An arginine on a helix of the target, a YceI family protein, offers a binder both a positive charge to pair with and a long side chain to lean against. Our starting point is a 64-residue minibinder modelled beside it.

Target: MKHIIVATILLILGLSTRGFSQENGMSEVKFSISKVFWNVKGSFDKLNYTIQFNPEDIENAKIFGRVSIADINTSEEKRDHHLQAEEWFDSADFPEIKISSSTIKALKGNQFEGLFTITMKGVSKEKNIHFKVIDEEGIRYLESEFTLSLEDYAIGGGAASYVVGNTVTVQLKLMY

Starting binder: MKVTYKGTSPKHRKIAEEIILWMFDKPTDDDTLIVTEEVDDDGKPYLRFYINYKGEERIEDIYL

Modelled complex:
């Protein structure tokens, strides 16, 4: 009866980036989803984002980004094509995932919490997201890890629910 | 990977095919999978996966 098990997720940061007119090779967005014994890891090969964030001037912060579903990479070509379909991301009708910030507040140390709107498959949901800002010799990195529910965006389900959990962990490290 | 499906249900075969897309990362021709349609003692259907993947053998049952 209870053969559906909570997905457990692991993400390792690698760094690759694409800005508007130049690439930042240290930035990466990775995701993972698993159930039972198998971990499926993925990333987006091309990133388009803007981070206007100064820890000493939070009121003027603006963070937004987007990725194309066409750039999804789970290291398995058949799976990447499958993810384009209507029951998954439906990239023909909804080619991009978008995120944008609204209010951001400081927590302790170099940690912050922002209210973000995530739009995926035509559904917009607000989420409080924790992130850190790390300053290394004048180069700043925004790091975060958070979870998303596929069901909240009407993604997947069906036969895949037998082996694919509902929870996706997103892990990012973005140079700005 | 060599995949053998032993069963007669097109519906259950499609479910197995979806599951397989998520089970393996970059399988090779040395890997094998046999899927059988089964029914337990209470009459409940399940799929049994006989897996030989990256040198490990295991059996997984997934209830439908």
């Amino acid at each position: 009866m209870k053969h559906i098990i909570v997905a457990t997720i692991l993400l390792i940061l690698g760094l690759s980036t694409r800005g508007f007119s130049q690439e930042n090779g240290m930035s990466e967005v990775k995701f993972s989803i698993s159930k039972v014994f198998w971990n499926v890891k993925g990333s987006f090969d091309k990133l388009n984002y803007t981070i206007q964030f100064n820890p000493e001037d939070i009121e003027n912060a603006k963070i937004f980004g987007r990725v194309s579903i066409a750039d999804i990479n789970t290291s398995e070509e058949k799976r990447d094509h499958h993810l384009q379909a209507e029951e998954w991301f439906d990239s023909a009708d909804f080619p991009e995932i978008k995120i944008s910030s609204s209010t951001i507040k400081a927590l302790k140390g170099n940690q912050f919490e922002g209210l973000f709107t995530i739009t995926m498959k035509g559904v917009s949901k607000e989420k409080n997201i924790h992130f850190k800002v790390i300053d290394e010799e004048g180069i700043r990195y925004l790091e975060s890890e958070f979870t998303l529910s596929l069901e909240d965006y009407a993604i997947g389900g069906g036969a895949a629910s037998y082996v694919v959990g509902n929870t996706v962990t997103v892990q990012l490290k973005l140079m700005y | 990977m060599k995949v053998t499906y032993k069963g007669t249900s097109p519906k259950h075969r499609k479910i197995a095919e979806e599951i397989i897309l998520w089970m393996f990362d970059k399988p090779t021709d040395d890997d094998t999978l046999i899927v059988t349609e089964e029914v337990d003692d209470d009459g409940k259907p399940y799929l049994r996966f006989y897996i030989n993947y990256k040198g490990e053998e295991r059996i997984e049952d997934i209830y439908l």

That arginine is the target's Arg79. The binder's first helix and the following loop lie against it, while the binder's strands reach the target's Phe37, Trp38 and Tyr162. Every structure and every effect on binding here is computed, not measured. Each step is compared with the reference, the best design so far. Swapped residues always belong to the binder, and the partners they touch to the target.

## Step 1: Leu21

We put isoleucine in place of Leu21, a helix residue that rests against Lys78 and His82 and hydrogen-bonds to Arg79 through its backbone. Given this swap, the model expects improved binding, so it joins the reference.

Isoleucine keeps the hydrogen bond and His82, trading Lys78 for packing against Arg79. Elsewhere, the binder's Lys26 gains a backbone hydrogen bond to Glu76, and its Phe24 leaves Trp38. Branching nearer the backbone may suit the arginine's flank.

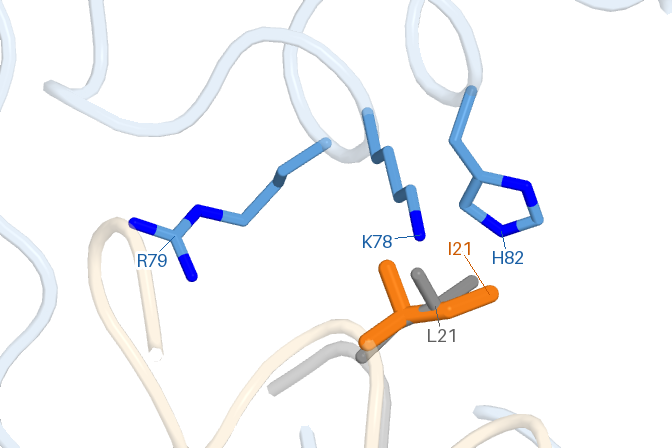
Isoleucine in place of Leu21 beside Lys78, Arg79 and His82, with the old side chain gray, the new one orange and target residues blue. These views use one predicted model apiece and draw its polar contacts as dashes; the text follows the consensus of the predictions, so the two can differ.

## Step 2: Asp25 and Glu60

Lysine goes in place of Asp25, a loop residue salt-bridged to Arg79, and tyrosine in place of Glu60, which grazes Phe37 from a strand. The pair is predicted to be detrimental to binding and is dropped.

No reliable pose emerges. Lysine may be repelled by Arg79, though the tyrosine could also contribute.

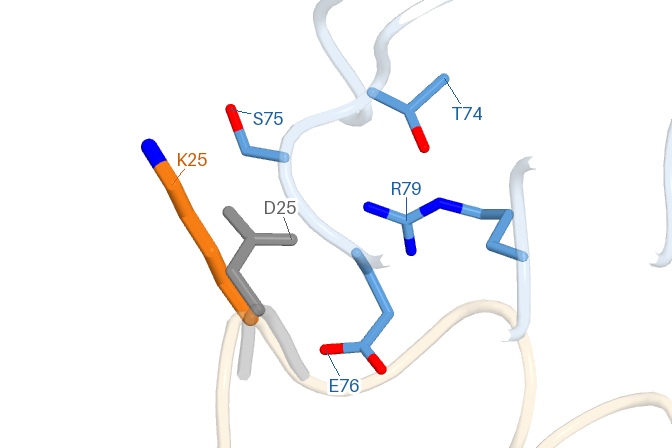
Lysine in place of Asp25, near the target's Thr74, Ser75, Glu76 and Arg79.

## Step 3: Ile15 and Arg58

Next come arginine in place of Ile15, which meets Ala159 and Tyr162 from the helix, and glutamine in place of Arg58, a strand residue lying against Trp38. The variant is predicted to bind far more weakly, and the reference stands.

Its placement is uncertain. A charge on that nonpolar patch is plausibly costly, but the swaps cannot be separated.

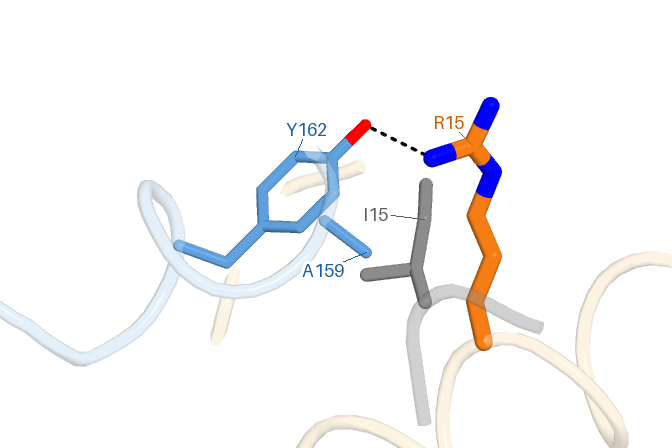
Arginine in place of Ile15, with the target's Ala159 and Tyr162.

## Step 4: Arg58

We try tyrosine in place of Arg58, the neighbor of the target's Trp38. As a result, predicted affinity decreases, and arginine stays.

Tyrosine finds no lasting partner, although the binder's Ile62 picks up Trp38. A nearby aromatic ring does not guarantee stacking, and the contacts leave the decline unexplained.

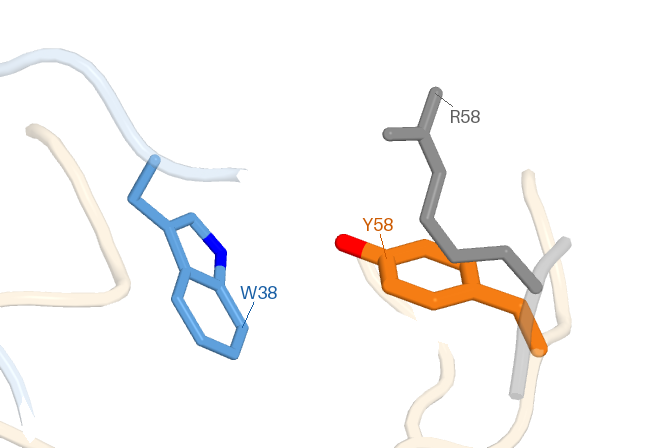
Tyrosine in place of Arg58, with the target's Trp38.

## Step 5: Phe24

Valine goes in place of Phe24, a loop residue whose backbone hydrogen-bonds to Arg79. The model expects diminished binding, so we retain phenylalanine.

The hydrogen bond survives, so the contacts offer no explanation. Perhaps the ring supports the binder's own loop.

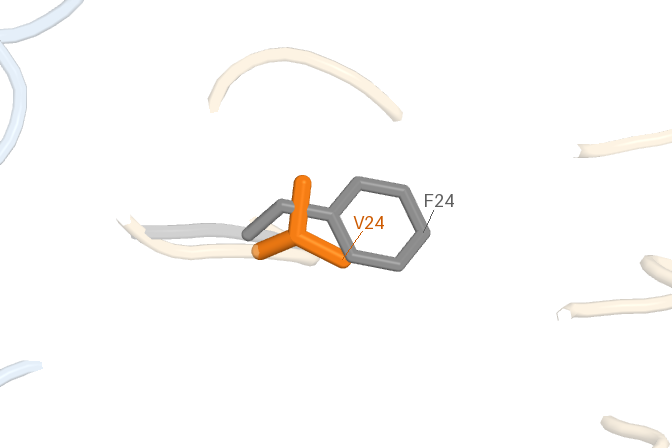
Valine in place of Phe24, with no target residue close enough to draw.

## Step 6: Glu18 and Phe24

On the helix, Glu18 hydrogen-bonds to His82 and nestles against it and Ala160. We combine arginine in place of Glu18 with leucine in place of Phe24, the backbone partner of Arg79. This is predicted to be highly detrimental, and both are discarded.

The model cannot settle on a complex. Arginine lacks glutamate's hydrogen-bond acceptors, which may matter, but the phenylalanine ring is gone too.

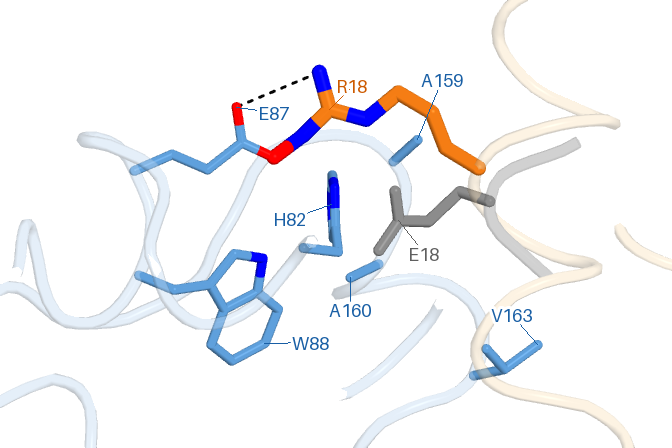
Arginine in place of Glu18, near the target's His82, Trp88, Ala159 and Ala160.

## Step 7: Glu18 and Glu60

Now aspartate goes in place of Glu18, the partner of His82, and serine in place of Glu60, at the edge of Phe37. This variant is a weaker predicted binder and is set aside.

Aspartate touches only Ala159, while serine meets Phe37 and the binder's Trp22 gains Ala160. The charge is preserved, but the shorter acid seems unable to reach His82; serine's share is unknown.

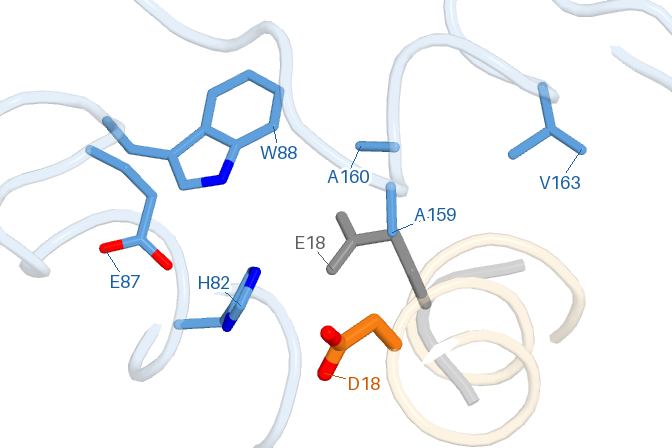
Aspartate in place of Glu18, near the target's His82, Trp88, Ala159 and Ala160.

## Step 8: Ile19 and Ile21

We put asparagine in place of Ile19, which contacts Val163 from the helix, and valine in place of Ile21, which lies against Arg79 and His82. Computed affinity falls sharply, and neither is kept.

No trustworthy pose results. A polar amide may sit poorly beside Val163, and both residues favor helices only weakly.

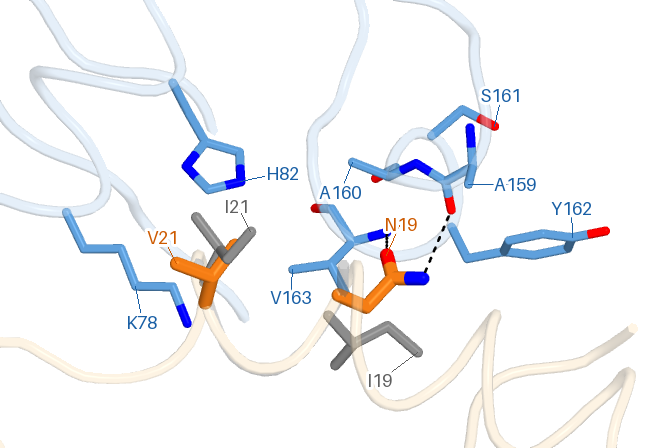
Asparagine in place of Ile19 and valine in place of Ile21, near the target's Lys78, His82, Tyr162 and Val163.

## Step 9: Glu18 and Arg58

Tryptophan in place of Glu18, at His82 and Ala160, accompanies phenylalanine in place of Arg58, at Trp38. The model expects greatly diminished binding, leaving the reference unchanged.

The binder has no dependable placement. Tryptophan may crowd the space beside His82, though phenylalanine could share the blame.

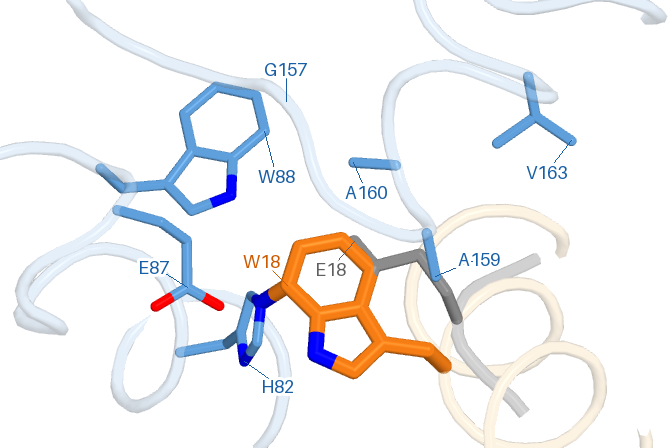
Tryptophan in place of Glu18, near the target's His82, Trp88, Ala159 and Ala160.

## Step 10: Asp25 and Lys26

We introduce asparagine in place of Asp25, the salt-bridge partner of Arg79, and arginine in place of Lys26, which touches Ser75 and bonds to Glu76 through its backbone. The pair is predicted to be beneficial, and both are carried forward.

Asparagine hydrogen-bonds to Arg79, arginine preserves lysine's contacts, and the binder's Ile62 gains Trp38. A neutral acceptor apparently suffices for Arg79, although neither swap can be credited alone.

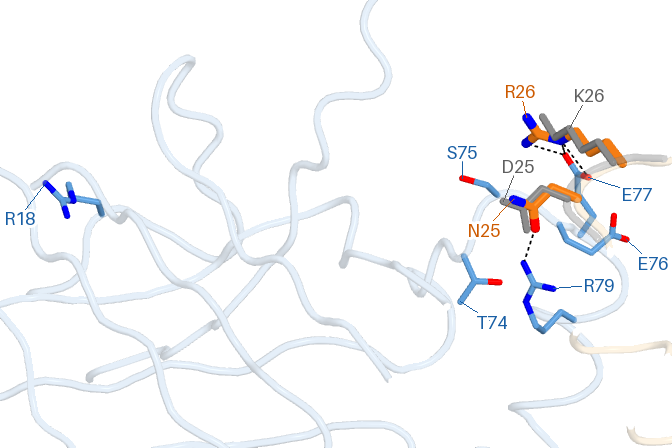
Asparagine in place of Asp25 and arginine in place of Lys26, near the target's Ser75, Glu76, Glu77 and Arg79.

## Step 11: Glu18 and Arg26

Lysine goes in place of Glu18, which contacts His82, Ala159 and Ala160, and glycine in place of Arg26, beside Ser75 and Glu76. The variant is a much weaker binder in the model and goes no further.

Its pose is unresolved. Losing the acceptor for His82 or loosening the loop with glycine could each be responsible.

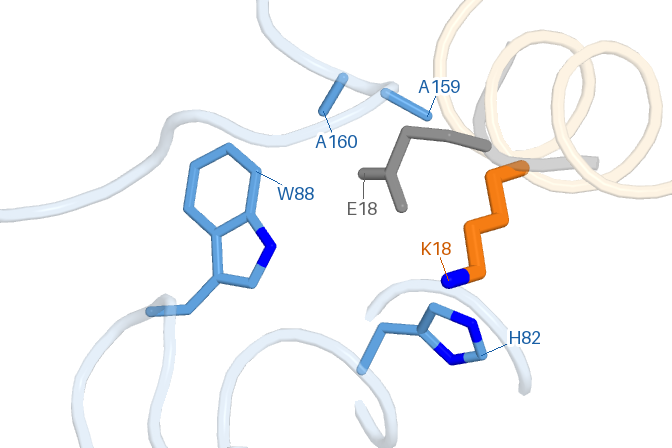
Lysine in place of Glu18, among the target's His82, Trp88, Ala159 and Ala160.

## Step 12: Glu18

Serine in place of Glu18, with its His82 bond and two alanine contacts, is the only swap here. Predicted affinity decreases, so glutamate remains.

Serine merely brushes Ala159, though the binder's Asn25 gains Ser75. This isolated change suggests that glutamate's reach and hydrogen bond matter, consistent with every replacement tried there.

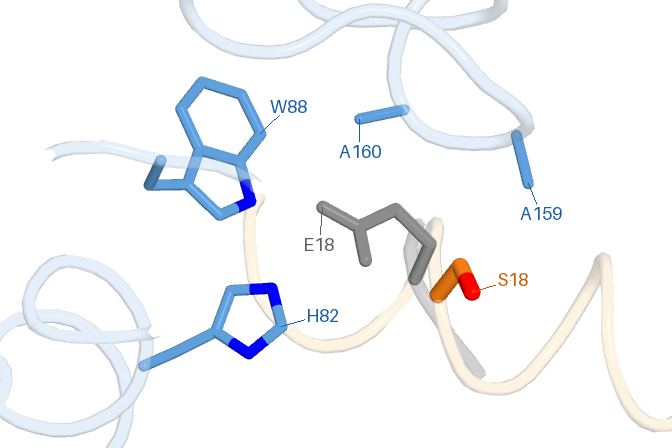
Serine in place of Glu18, among the target's His82, Trp88, Ala159 and Ala160.

## Step 13: Trp22 and Arg26

The helix residue Trp22 sits among Val40, Arg79, Leu83, Trp88, Val163 and Val164. We pair aspartate in place of Trp22 with glycine in place of Arg26, next to Ser75 and Glu76. The model expects severely diminished binding, and we keep neither.

No convincing complex forms. A small acid would leave this largely hydrophobic pocket unfilled, though glycine's effect is mixed in.

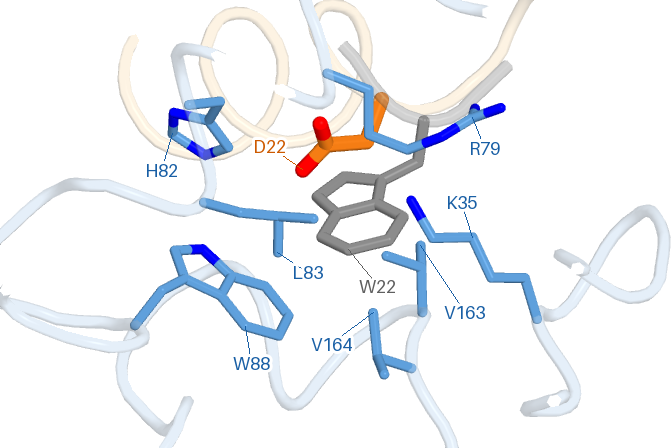
Aspartate in place of Trp22, near the target's Arg79, Leu83, Trp88, Val163 and Val164.

## Step 14: Thr8 and Pro45

We put valine in place of Thr8, in a loop, and glutamate in place of Pro45, in a strand; neither original residue steadily touches the target. The pair is predicted to benefit binding and enters the reference.

The new residues make no steady contact either, while the binder's Asn25 gains Ser75. The contacts do not explain the gain, which may arise within the binder's fold.

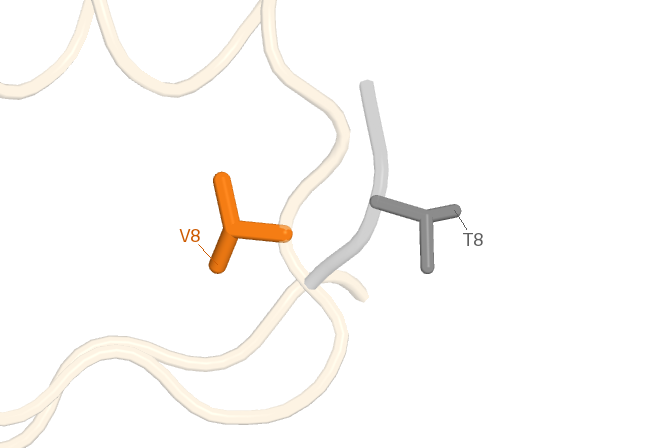
Valine in place of Thr8, with the old binder laid onto the new pose and no target residue near enough to draw.

## Step 15: Ile21 and Arg58

Alanine goes in place of Ile21, against Arg79 and His82, and glutamine in place of Arg58, now only skimming Trp38. This variant is computed to be a far weaker binder, so the reference holds.

The pose is uncertain. Alanine probably offers too little packing surface, but neither swap is tested alone.

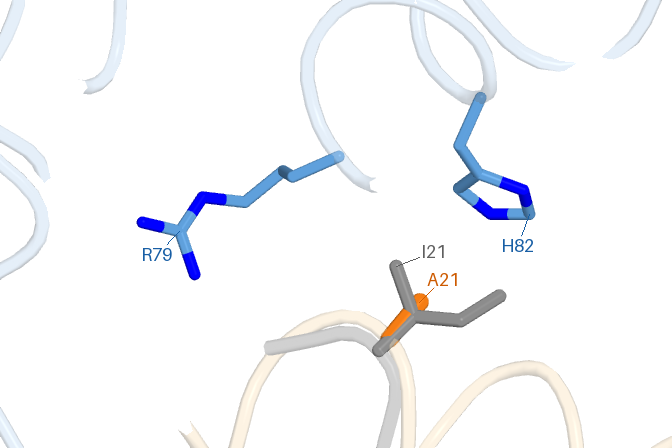
Alanine in place of Ile21, beside the target's Arg79 and His82.

## Step 16: Phe24 and Pro27

In the loop, we try histidine in place of Phe24, backbone-bonded to Arg79, and alanine in place of Pro27, which grazes Glu76. Predicted affinity drops steeply, and both are rejected.

Histidine loses the hydrogen bond and only brushes Glu76 and Arg79, while alanine still grazes Glu76. The binder's Arg26 also loses a salt bridge that the reference makes with Glu77. Together, the swaps may reshape the loop.

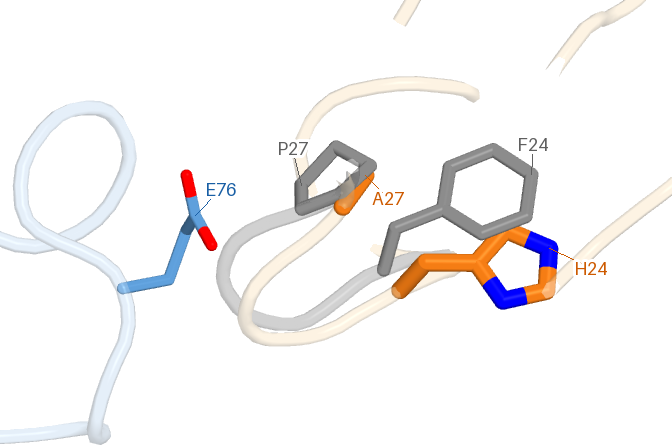
Histidine in place of Phe24 and alanine in place of Pro27, with the target's Glu76.

## Step 17: Ile19 and Arg58

We put alanine in place of Ile19, which rests on Tyr162 and Val163, and lysine in place of Arg58, in slight contact with Trp38. Given these swaps, the model expects improved binding, and both are adopted.

Alanine retains only Val163, and lysine has no steady partner. On the binder's helix, Glu18 gains Val163, Trp22 gains Trp38 and Met23 gains Phe37, while Arg26 leaves Ser75 and Glu60 leaves Trp38. A small, helix-friendly side chain may let the helix settle closer, though lysine's part is not isolated.

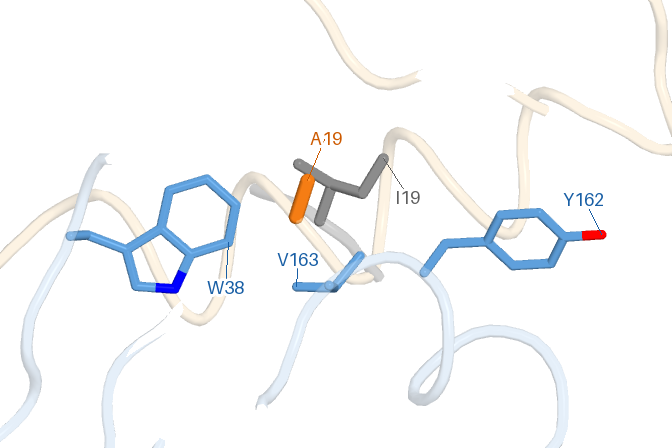
Alanine in place of Ile19, with the target's Trp38, Tyr162 and Val163.

## What the predictions favor

This last reference is the best design overall, with a confidently modelled interface and far better predicted binding than the start. It carries Val8, Ala19, Ile21, Asn25, Arg26, Glu45 and Lys58.

Final binder: MKVTYKGVSPKHRKIAEEAIIWMFNRPTDDDTLIVTEEVDDDGKEYLRFYINYKGEEKIEDIYL

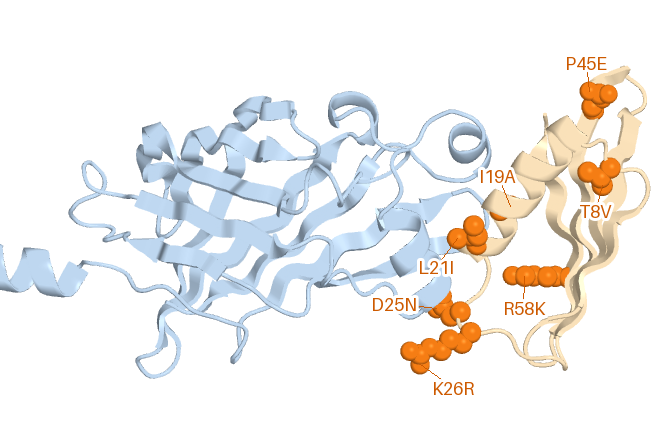
The final complex, with the target pale blue, the binder pale orange and side chains that differ from the start as orange spheres.

The predictions favor a helix that sets a large aromatic residue, the binder's Trp22, into the target's pocket around Leu83, Trp88 and Val163. The target's His82 suits the long acceptor Glu18, with Ile21 packed against both it and Arg79. Nonpolar Ile15 and small Ala19 face the target's Ala159, Tyr162 and Val163, while the binder's Met23, Glu60, Ile62 and Leu64 between them cover Phe37, Trp38 and Tyr162.

In the binder's loop, the models favor phenylalanine at 24, an acceptor for the target's Arg79 at 25, and arginine at 26 by the target's Glu76 and Glu77. Single swaps argue against serine at 18, valine at 24 and tyrosine at 58. Paired swaps suggest, less firmly, avoiding positive charge at 15, 18 or 25, polar residues at 19 or 22, smaller side chains at 21, and glycine at 26.